# Editing an antibody Fv against a Thoeris anti-defense 2-like protein

The target was a Thoeris anti-defense 2-like domain-containing protein from Schitoviridae.

Target sequence: MNVEMAAEGQFEYALIKLKANLAMSRRGWNGENQFVYYVPANEYPAQTGIAQLAFPSNAVPYEGYFALKNAQGKVSVWVPSTGDLLADDWYEFDMAAYFQEQTALPSP

Starting Fv, with heavy (HC) and light (LC) chains each numbered sequentially: VH: QVQLVQSGAEVKKPGASVKVSCKAFGYSITSGFIHWVRQAPGQGLEWVGWIDPYNGNTNYAQKFQGRVTMTRDTSISTAYMELSRLRSDDTAVYYCARAKVNRRAFDIWGQGTMVTVSS VL: DIQMTQSPSSVSASVGDRVTIACRASESVGYRLNWYQQRPGKAPQLLIYAASLLGSGVPSRFSGSGSGTDFTLTINSLQPEDFATYYCQQSSKSTATFGGGTKLEIK

Backbone model:
Amino acid sequence: MNVEMAAEGQFEYALIKLKANLAMSRRGWNGENQFVYYVPANEYPAQTGIAQLAFPSNAVPYEGYFALKNAQGKVSVWVPSTGDLLADDWYEFDMAAYFQEQTALPSP
Amino acid sequence: QVQLVQSGAEVKKPGASVKVSCKAFGYSITSGFIHWVRQAPGQGLEWVGWIDPYNGNTNYAQKFQGRVTMTRDTSISTAYMELSRLRSDDTAVYYCARAKVNRRAFDIWGQGTMVTVSS
Amino acid sequence: DIQMTQSPSSVSASVGDRVTIACRASESVGYRLNWYQQRPGKAPQLLIYAASLLGSGVPSRFSGSGSGTDFTLTINSLQPEDFATYYCQQSSKSTATFGGGTKLEIK
């Protein structure tokens, strides 16, 4: 069976990249340095009263999900809109370049 | 797969205008910027400007202000550069190149369009 | 506009040599410095972006370093296919400018 490769810009392409642990963004999103990334299933310490009661071992097993880092620097669970799924303005957010710019050398 | 294909060579007289096209294949032209870079025979690379195909915004090198116009038609995945009031020293190969939004490097280049300006 | 100065303008070297090419900006560009290779008759190709990050498919014998105003491209163990002209390019927010180029000739 022949499968057509997802074109750059399409959500299908973005999803492949997200699952490969690459950050993705859209040209149509407001604000700079806004991106989504995949958070794999993992185990975290219980930080809320309910979780501490539900998991006496202090280990809470979480399923995988997508996170959105917004322009204000905060992270939330990303739930794609229909517009996100149908968009053709997806691009790879280069985390290596971003990190280098955030850690730019001290002033001369 | 991912490529930029430019229109064919042009021969023009001084004072005329030229419009070079750059068509994107294998990617959405709105997912990055299109830059234009020229190279005179035997010379180095000279940046002309960029267009953001997503919104049509442009930025031109000071040397070309007033003579260059960059446009796009997203329905056919094509960017254009028009250079007016041509002079003999505008003779060059004109390249279009894609830059990803936050990488700002030209990772895909067109094959180039030779523009010859002669009397 | 930011001026980019490359040196040397040309260099001759043998296969297997280590070659370095310098690029200096007239004002700080941080890490926003790219390197391109152009073989005769061909369009340029991206080698290095963000001063030190390899472009897709670029051999590891190429490396970039520097920040601010002074940058270096290094080719370790020069190969016959590395015979080309190399350009640096600043990628600041509003403009891009190229260095004058360095022609690498193999002895």

All structures, gains, losses and neutral effects described here were computed rather than measured.

## 1. HC G32W

HC G32W was predicted to impair binding. It replaced a glycine in the CDR-H1 loop with the bulkiest side chain. Neither this variant nor the starting design could be placed reliably on the target, so contacts offered no explanation. The starting design remained the template for further edits.

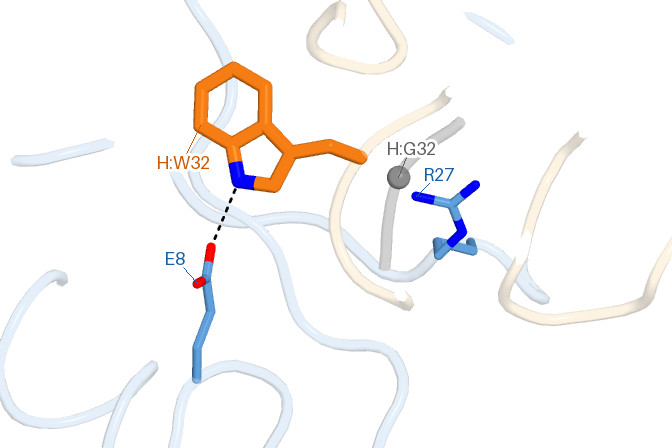
HC G32W with target E8 and R27, showing the old side chain in gray, the new one in orange and target residues in blue. These views use one predicted model apiece and draw its polar contacts as dashes; only those that persist from model to model count as bonds in the text.

## 2. HC T30I and R103N

HC T30I in CDR-H1 and HC R103N in CDR-H3 together gave a better predicted binder, now with a well-defined position on the target. HC I30 lay against target D88 and D89 and made a backbone hydrogen bond to target R27, while HC N103 hydrogen-bonded to target D94. Added nonpolar surface or the more compact polar side chain could have helped. This variant became the template.

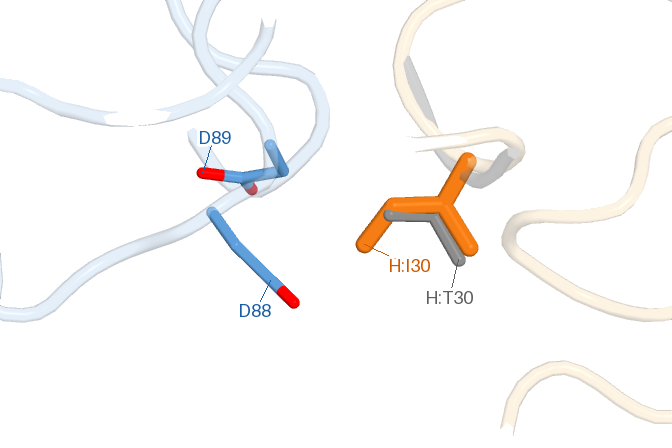
HC T30I with target D88 and D89.

## 3. LC Y31L

LC Y31L in CDR-L1 left predicted binding about the same and was not kept. Leucine rested against target Q100 and A104 as tyrosine had, and LC L53 gained contact with target Q100. The aromatic ring and hydroxyl therefore seemed dispensable.

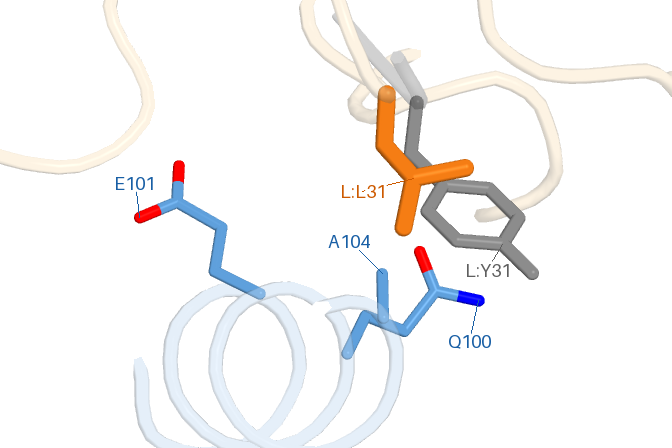
LC Y31L with target Q100, E101 and A104.

## 4. HC G32L

HC G32L made little difference to expected binding, so the template stood. Glycine had grazed target R27, and leucine only brushed R27 and Y91. HC S31 and F33 gained packing against target D89 and R27, respectively. Two losses may have offset this: the HC I30 hydrogen bond to target R27, and a salt bridge between LC K93 and target E32.

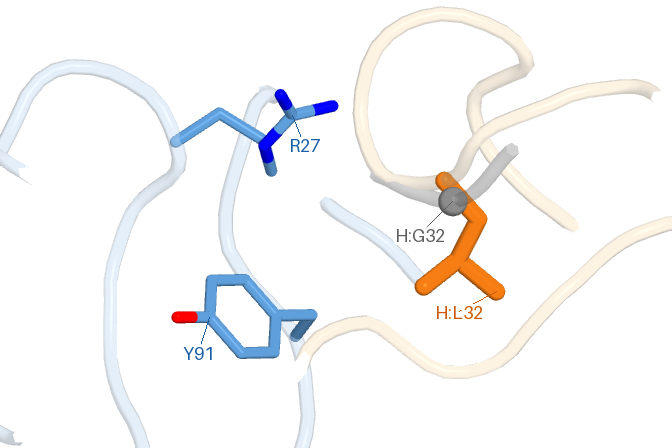
HC G32L beside target R27 and Y91.

## 5. HC S28T, F33L and F106L with LC R32F

Combining HC S28T, F33L and F106L with LC R32F produced a far poorer predicted binder, which had no reliable placement and was discarded. In the template, HC S28 hydrogen-bonded to the backbones of target E8 and D88, and LC R32 formed a salt bridge with target E101. HC F33 only grazed target R27, and HC F106 made no lasting contact. Removing the charge or crowding the serine site were plausible causes, though neither was isolated.

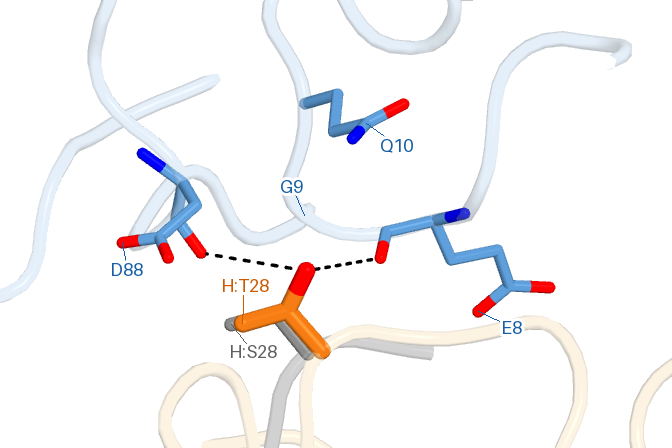
HC S28T with target E8, G9, Q10 and D88.

## 6. HC D52W

HC D52W in CDR-H2 was predicted to impair binding severely. The aspartate had formed a salt bridge with target R27, and with tryptophan no dependable complex emerged. A large neutral ring could not replace that charge pairing and may also have crowded the site. The template kept its aspartate.

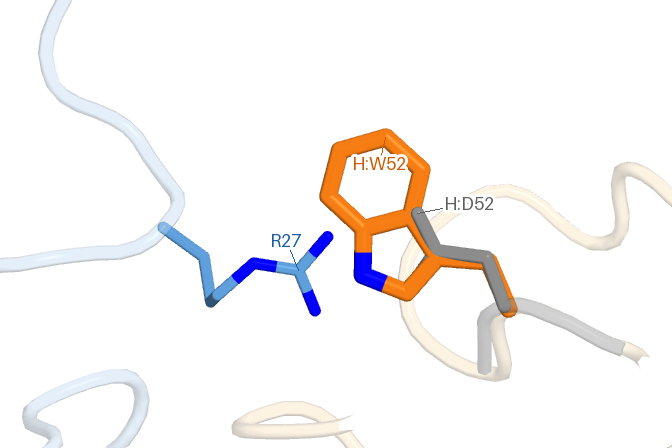
HC D52W laid onto the template's pose, with target R27.

## 7. HC D52G and N102L with LC Y31H

The variant carrying HC D52G, HC N102L and LC Y31H was expected to be a much weaker binder. It had no settled binding mode and was dropped. Glycine removed the acidic partner of target R27. HC N102 had packed against target F93 and D94 and hydrogen-bonded to the D94 backbone, something a leucine side chain cannot do. LC Y31 had touched target Q100 and A104. Both variants lacking HC D52 fared badly, consistent with an important salt bridge, although the other edits could have contributed here.

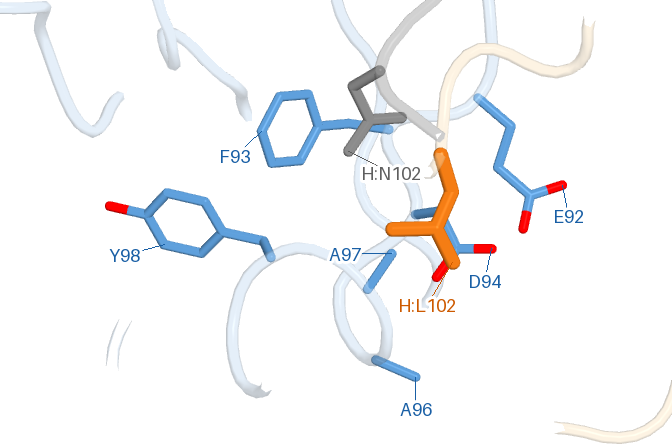
HC N102L laid onto the template's pose, with target E92, F93, D94, A96, A97 and Y98.

## 8. HC I30Y and Y54F with LC L53I

HC I30Y, HC Y54F and LC L53I were together predicted to be roughly neutral and were not adopted. HC Y30 reproduced the isoleucine's contacts, HC F54 kept target R27 and G28 while adding D89, and LC I53 still met target A96. HC N103 gained packing against target D94, but the LC K93 salt bridge disappeared. The edited sites appeared to tolerate other largely nonpolar side chains.

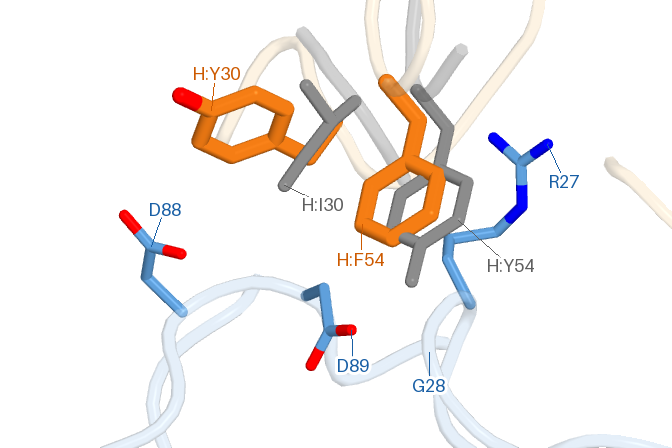
HC I30Y and Y54F with target R27, G28, D88 and D89.

## 9. HC S31K

HC S31K in CDR-H1 made a far poorer predicted binder and was rejected. Serine had lightly touched target G9, R27, D89, W90 and Y91, whereas the lysine variant could not be positioned reliably. Although target D89 offered an opposite charge, lysine may have been too long for this enclosed spot, or been repelled by target R27.

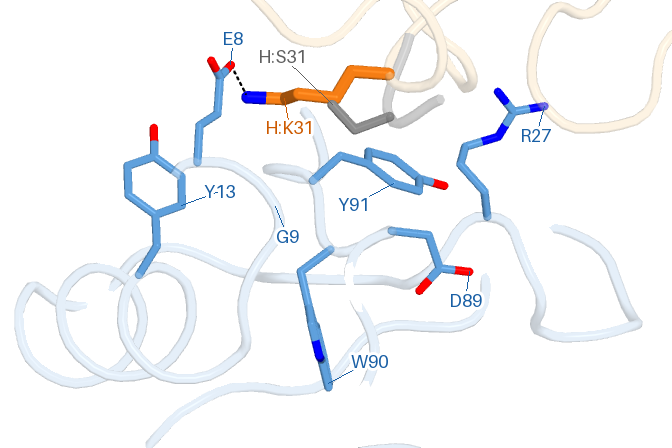
HC S31K with target E8, G9, Y13, R27, D89, W90 and Y91.

## 10. HC Y54D with LC S52Y and L53I

HC Y54D with LC S52Y and L53I was predicted to impair binding greatly, leaving no credible complex, and the template stayed. Aspartate replaced a ring that had covered target R27 and G28. In CDR-L2, bulky tyrosine replaced a serine that had hydrogen-bonded to target Q100. Either seemed a likelier cause than LC L53I, beside target A96, which variant 8 had tolerated.

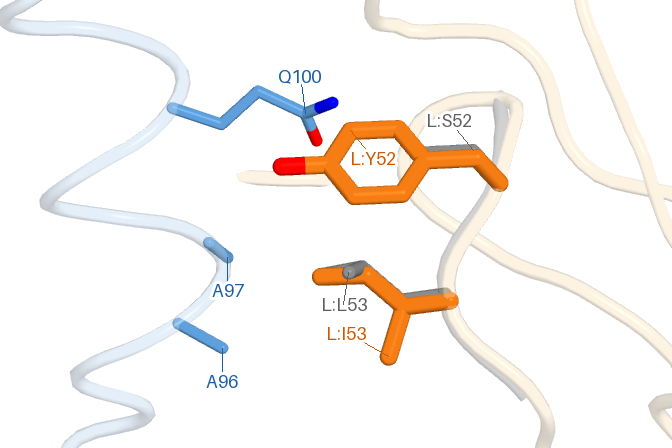
LC L53I and S52Y laid onto the template's pose, with target A96, A97 and Q100.

## 11. HC G26F and F33Y with LC Y49R

With HC G26F, HC F33Y and LC Y49R, the Fv was expected to be a stronger binder. The framework residue LC Y49 had packed against and hydrogen-bonded to target D94, and arginine formed a salt bridge there instead. HC F26 lost glycine's backbone hydrogen bond with target E8 and merely brushed A7 and E8. HC Y33 still grazed target R27, and LC K93 lost its salt bridge. The new charge pair was the most plausible benefit, but it was not tested alone. All three edits entered the template.

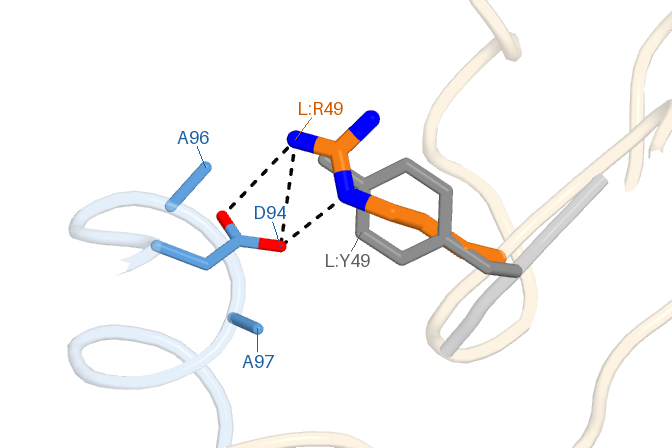
LC Y49R with target D94, A96 and A97.

## 12. HC N103T

HC N103T was predicted to improve binding and was carried forward. This CDR-H3 position traded its hydrogen bond to target D94 for packing against the same residue. LC A50 gained a backbone hydrogen bond to target Q100 and lost contact with A97. With LC R49 already pairing with target D94, a compact branched neighbor may have fitted better than an amide.

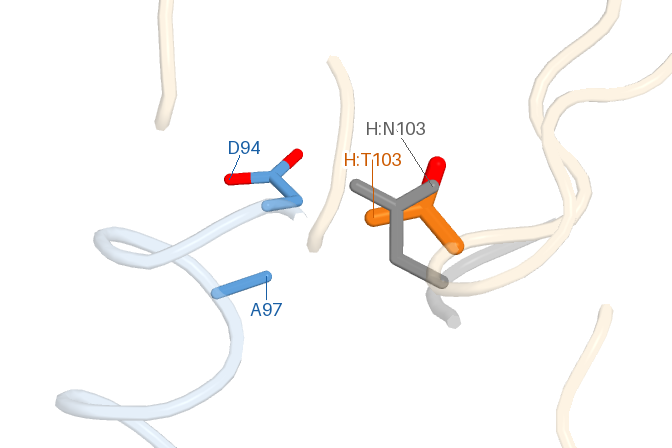
HC N103T beside target D94 and A97.

## 13. HC Y33P

HC Y33P yielded a poorer predicted binder and was set aside. Proline packed against target R27 more fully than tyrosine had, and HC F26 gained a backbone hydrogen bond with target E8, so the contacts did not explain the decline. Proline's constrained backbone may have strained CDR-H1.

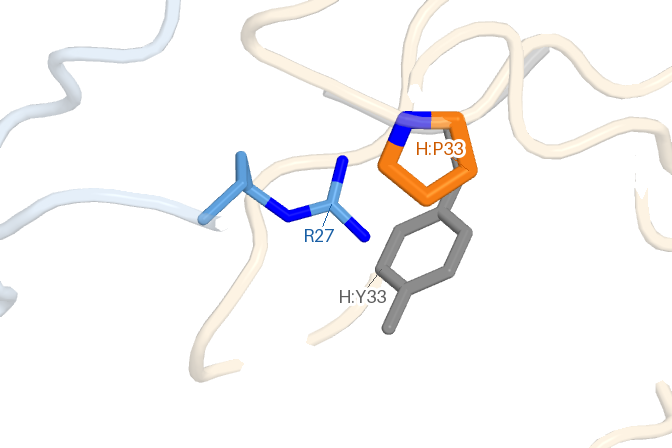
HC Y33P with target R27.

## 14. HC K100H with LC Y31L

Pairing HC K100H with LC Y31L left predicted binding essentially unchanged. In CDR-H3, histidine hydrogen-bonded to the backbone of target E92, where lysine had made no stable contact. LC L31 met target Q100 and E101 rather than Q100 and A104, and HC F26 gained its backbone bond with target E8. Despite these added hydrogen bonds, the template was retained.

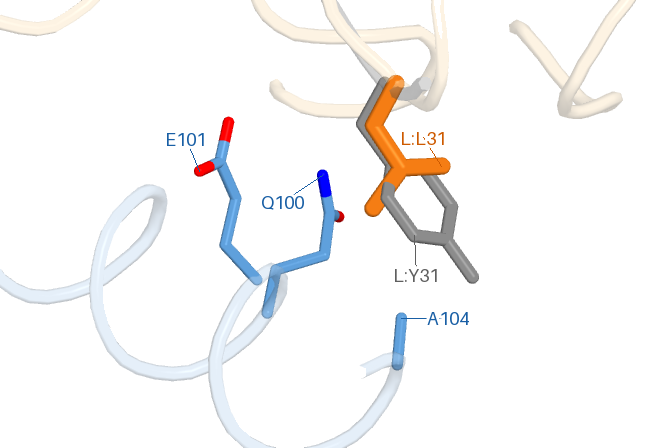
LC Y31L beside target Q100, E101 and A104.

## 15. HC G32A, K100H and F106Y with LC Y31L

HC G32A, K100H and F106Y with LC Y31L gave a better predicted binder, which became the template. The new contacts of variant 14 returned, and HC S31 now packed against target D89. That comparison pointed to HC G32A, HC F106Y or both, perhaps in concert with the shared edits. Their effect was probably indirect, such as steadying the loops, since HC A32 only grazed target R27, as glycine had, and HC Y106, like phenylalanine, made no persistent target contact.

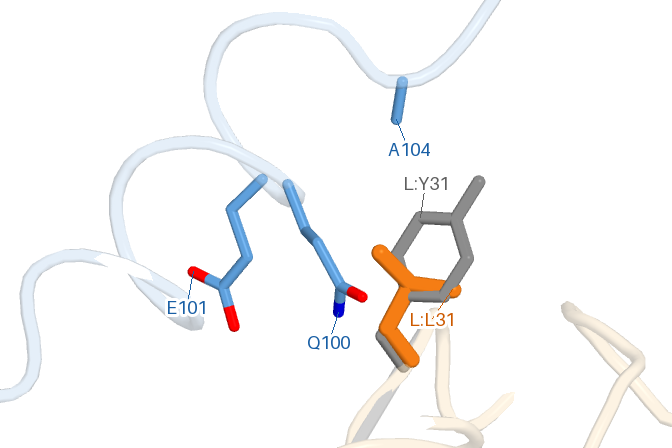
LC Y31L shown with target Q100, E101 and A104.

## 16. HC Y27F, S31T and T103S

HC Y27F, S31T and T103S were expected to make a weaker binder and were not kept. HC F27 and T31 preserved packing against target E8 and D89, respectively. HC S103 added a hydrogen bond to its contact with target D94, and HC H100 gained packing against target Y91, F93 and D94. However, HC S28 lost its hydrogen bond and packing with target D88, and LC A50 lost its bond to target Q100. These losses may have outweighed the gains.

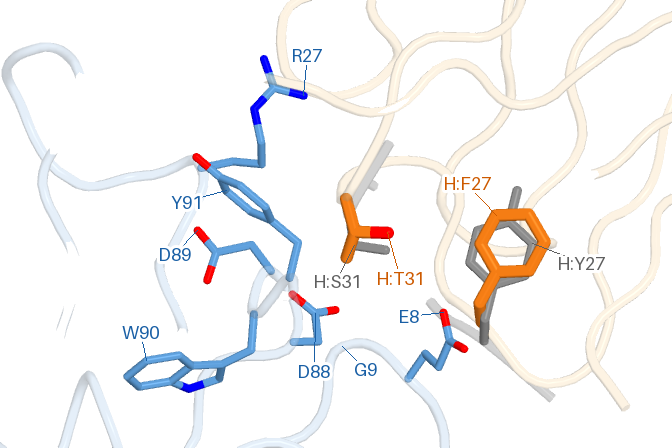
HC S31T and Y27F with target E8, G9, R27, D88, D89, W90 and Y91.

## The final design

Variant 15 was the best overall, a far better predicted binder than the start, with a confidently modelled interface. It carried HC G26F, T30I, G32A, F33Y, K100H, R103T and F106Y, plus LC Y31L and Y49R.

Final sequences: VH: QVQLVQSGAEVKKPGASVKVSCKAFFYSIISAYIHWVRQAPGQGLEWVGWIDPYNGNTNYAQKFQGRVTMTRDTSISTAYMELSRLRSDDTAVYYCARAHVNTRAYDIWGQGTMVTVSS VL: DIQMTQSPSSVSASVGDRVTIACRASESVGLRLNWYQQRPGKAPQLLIRAASLLGSGVPSRFSGSGSGTDFTLTINSLQPEDFATYYCQQSSKSTATFGGGTKLEIK

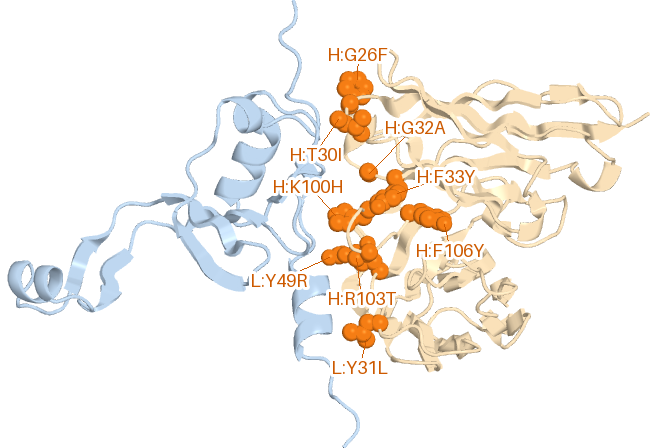
The final complex, with the target in pale blue, the binder in pale orange and side chains that differ from the start as orange spheres.

## What this target wants from a binder

The predictions favored complementary charges: HC D52 opposite target R27, and arginines at HC 98, LC 49 and LC 32 opposite target E8, D94 and E101, respectively. Around these they favored nonpolar or aromatic packing, with HC 30 against target D88 and D89, HC 54 against R27 and G28, HC V101 against R27 and Y91, and LC 31 and 53 along the target's helical stretch from A96 to E101.

Small side chains suited HC 28, 31 and 32, as well as LC 52, and threonine was preferred at HC 103. HC S28, H100 and N102 supplied hydrogen bonds to the target backbone.

The predictions argued against tryptophan at HC 32 or 52, lysine at HC 31 and proline at HC 33. Less certainly, because the edits came in groups, they discouraged replacing HC S28, HC N102, LC R32 or LC S52, or putting an acid at HC 54. Overall, they favored preserving charge pairs and close fit over simply adding contacts.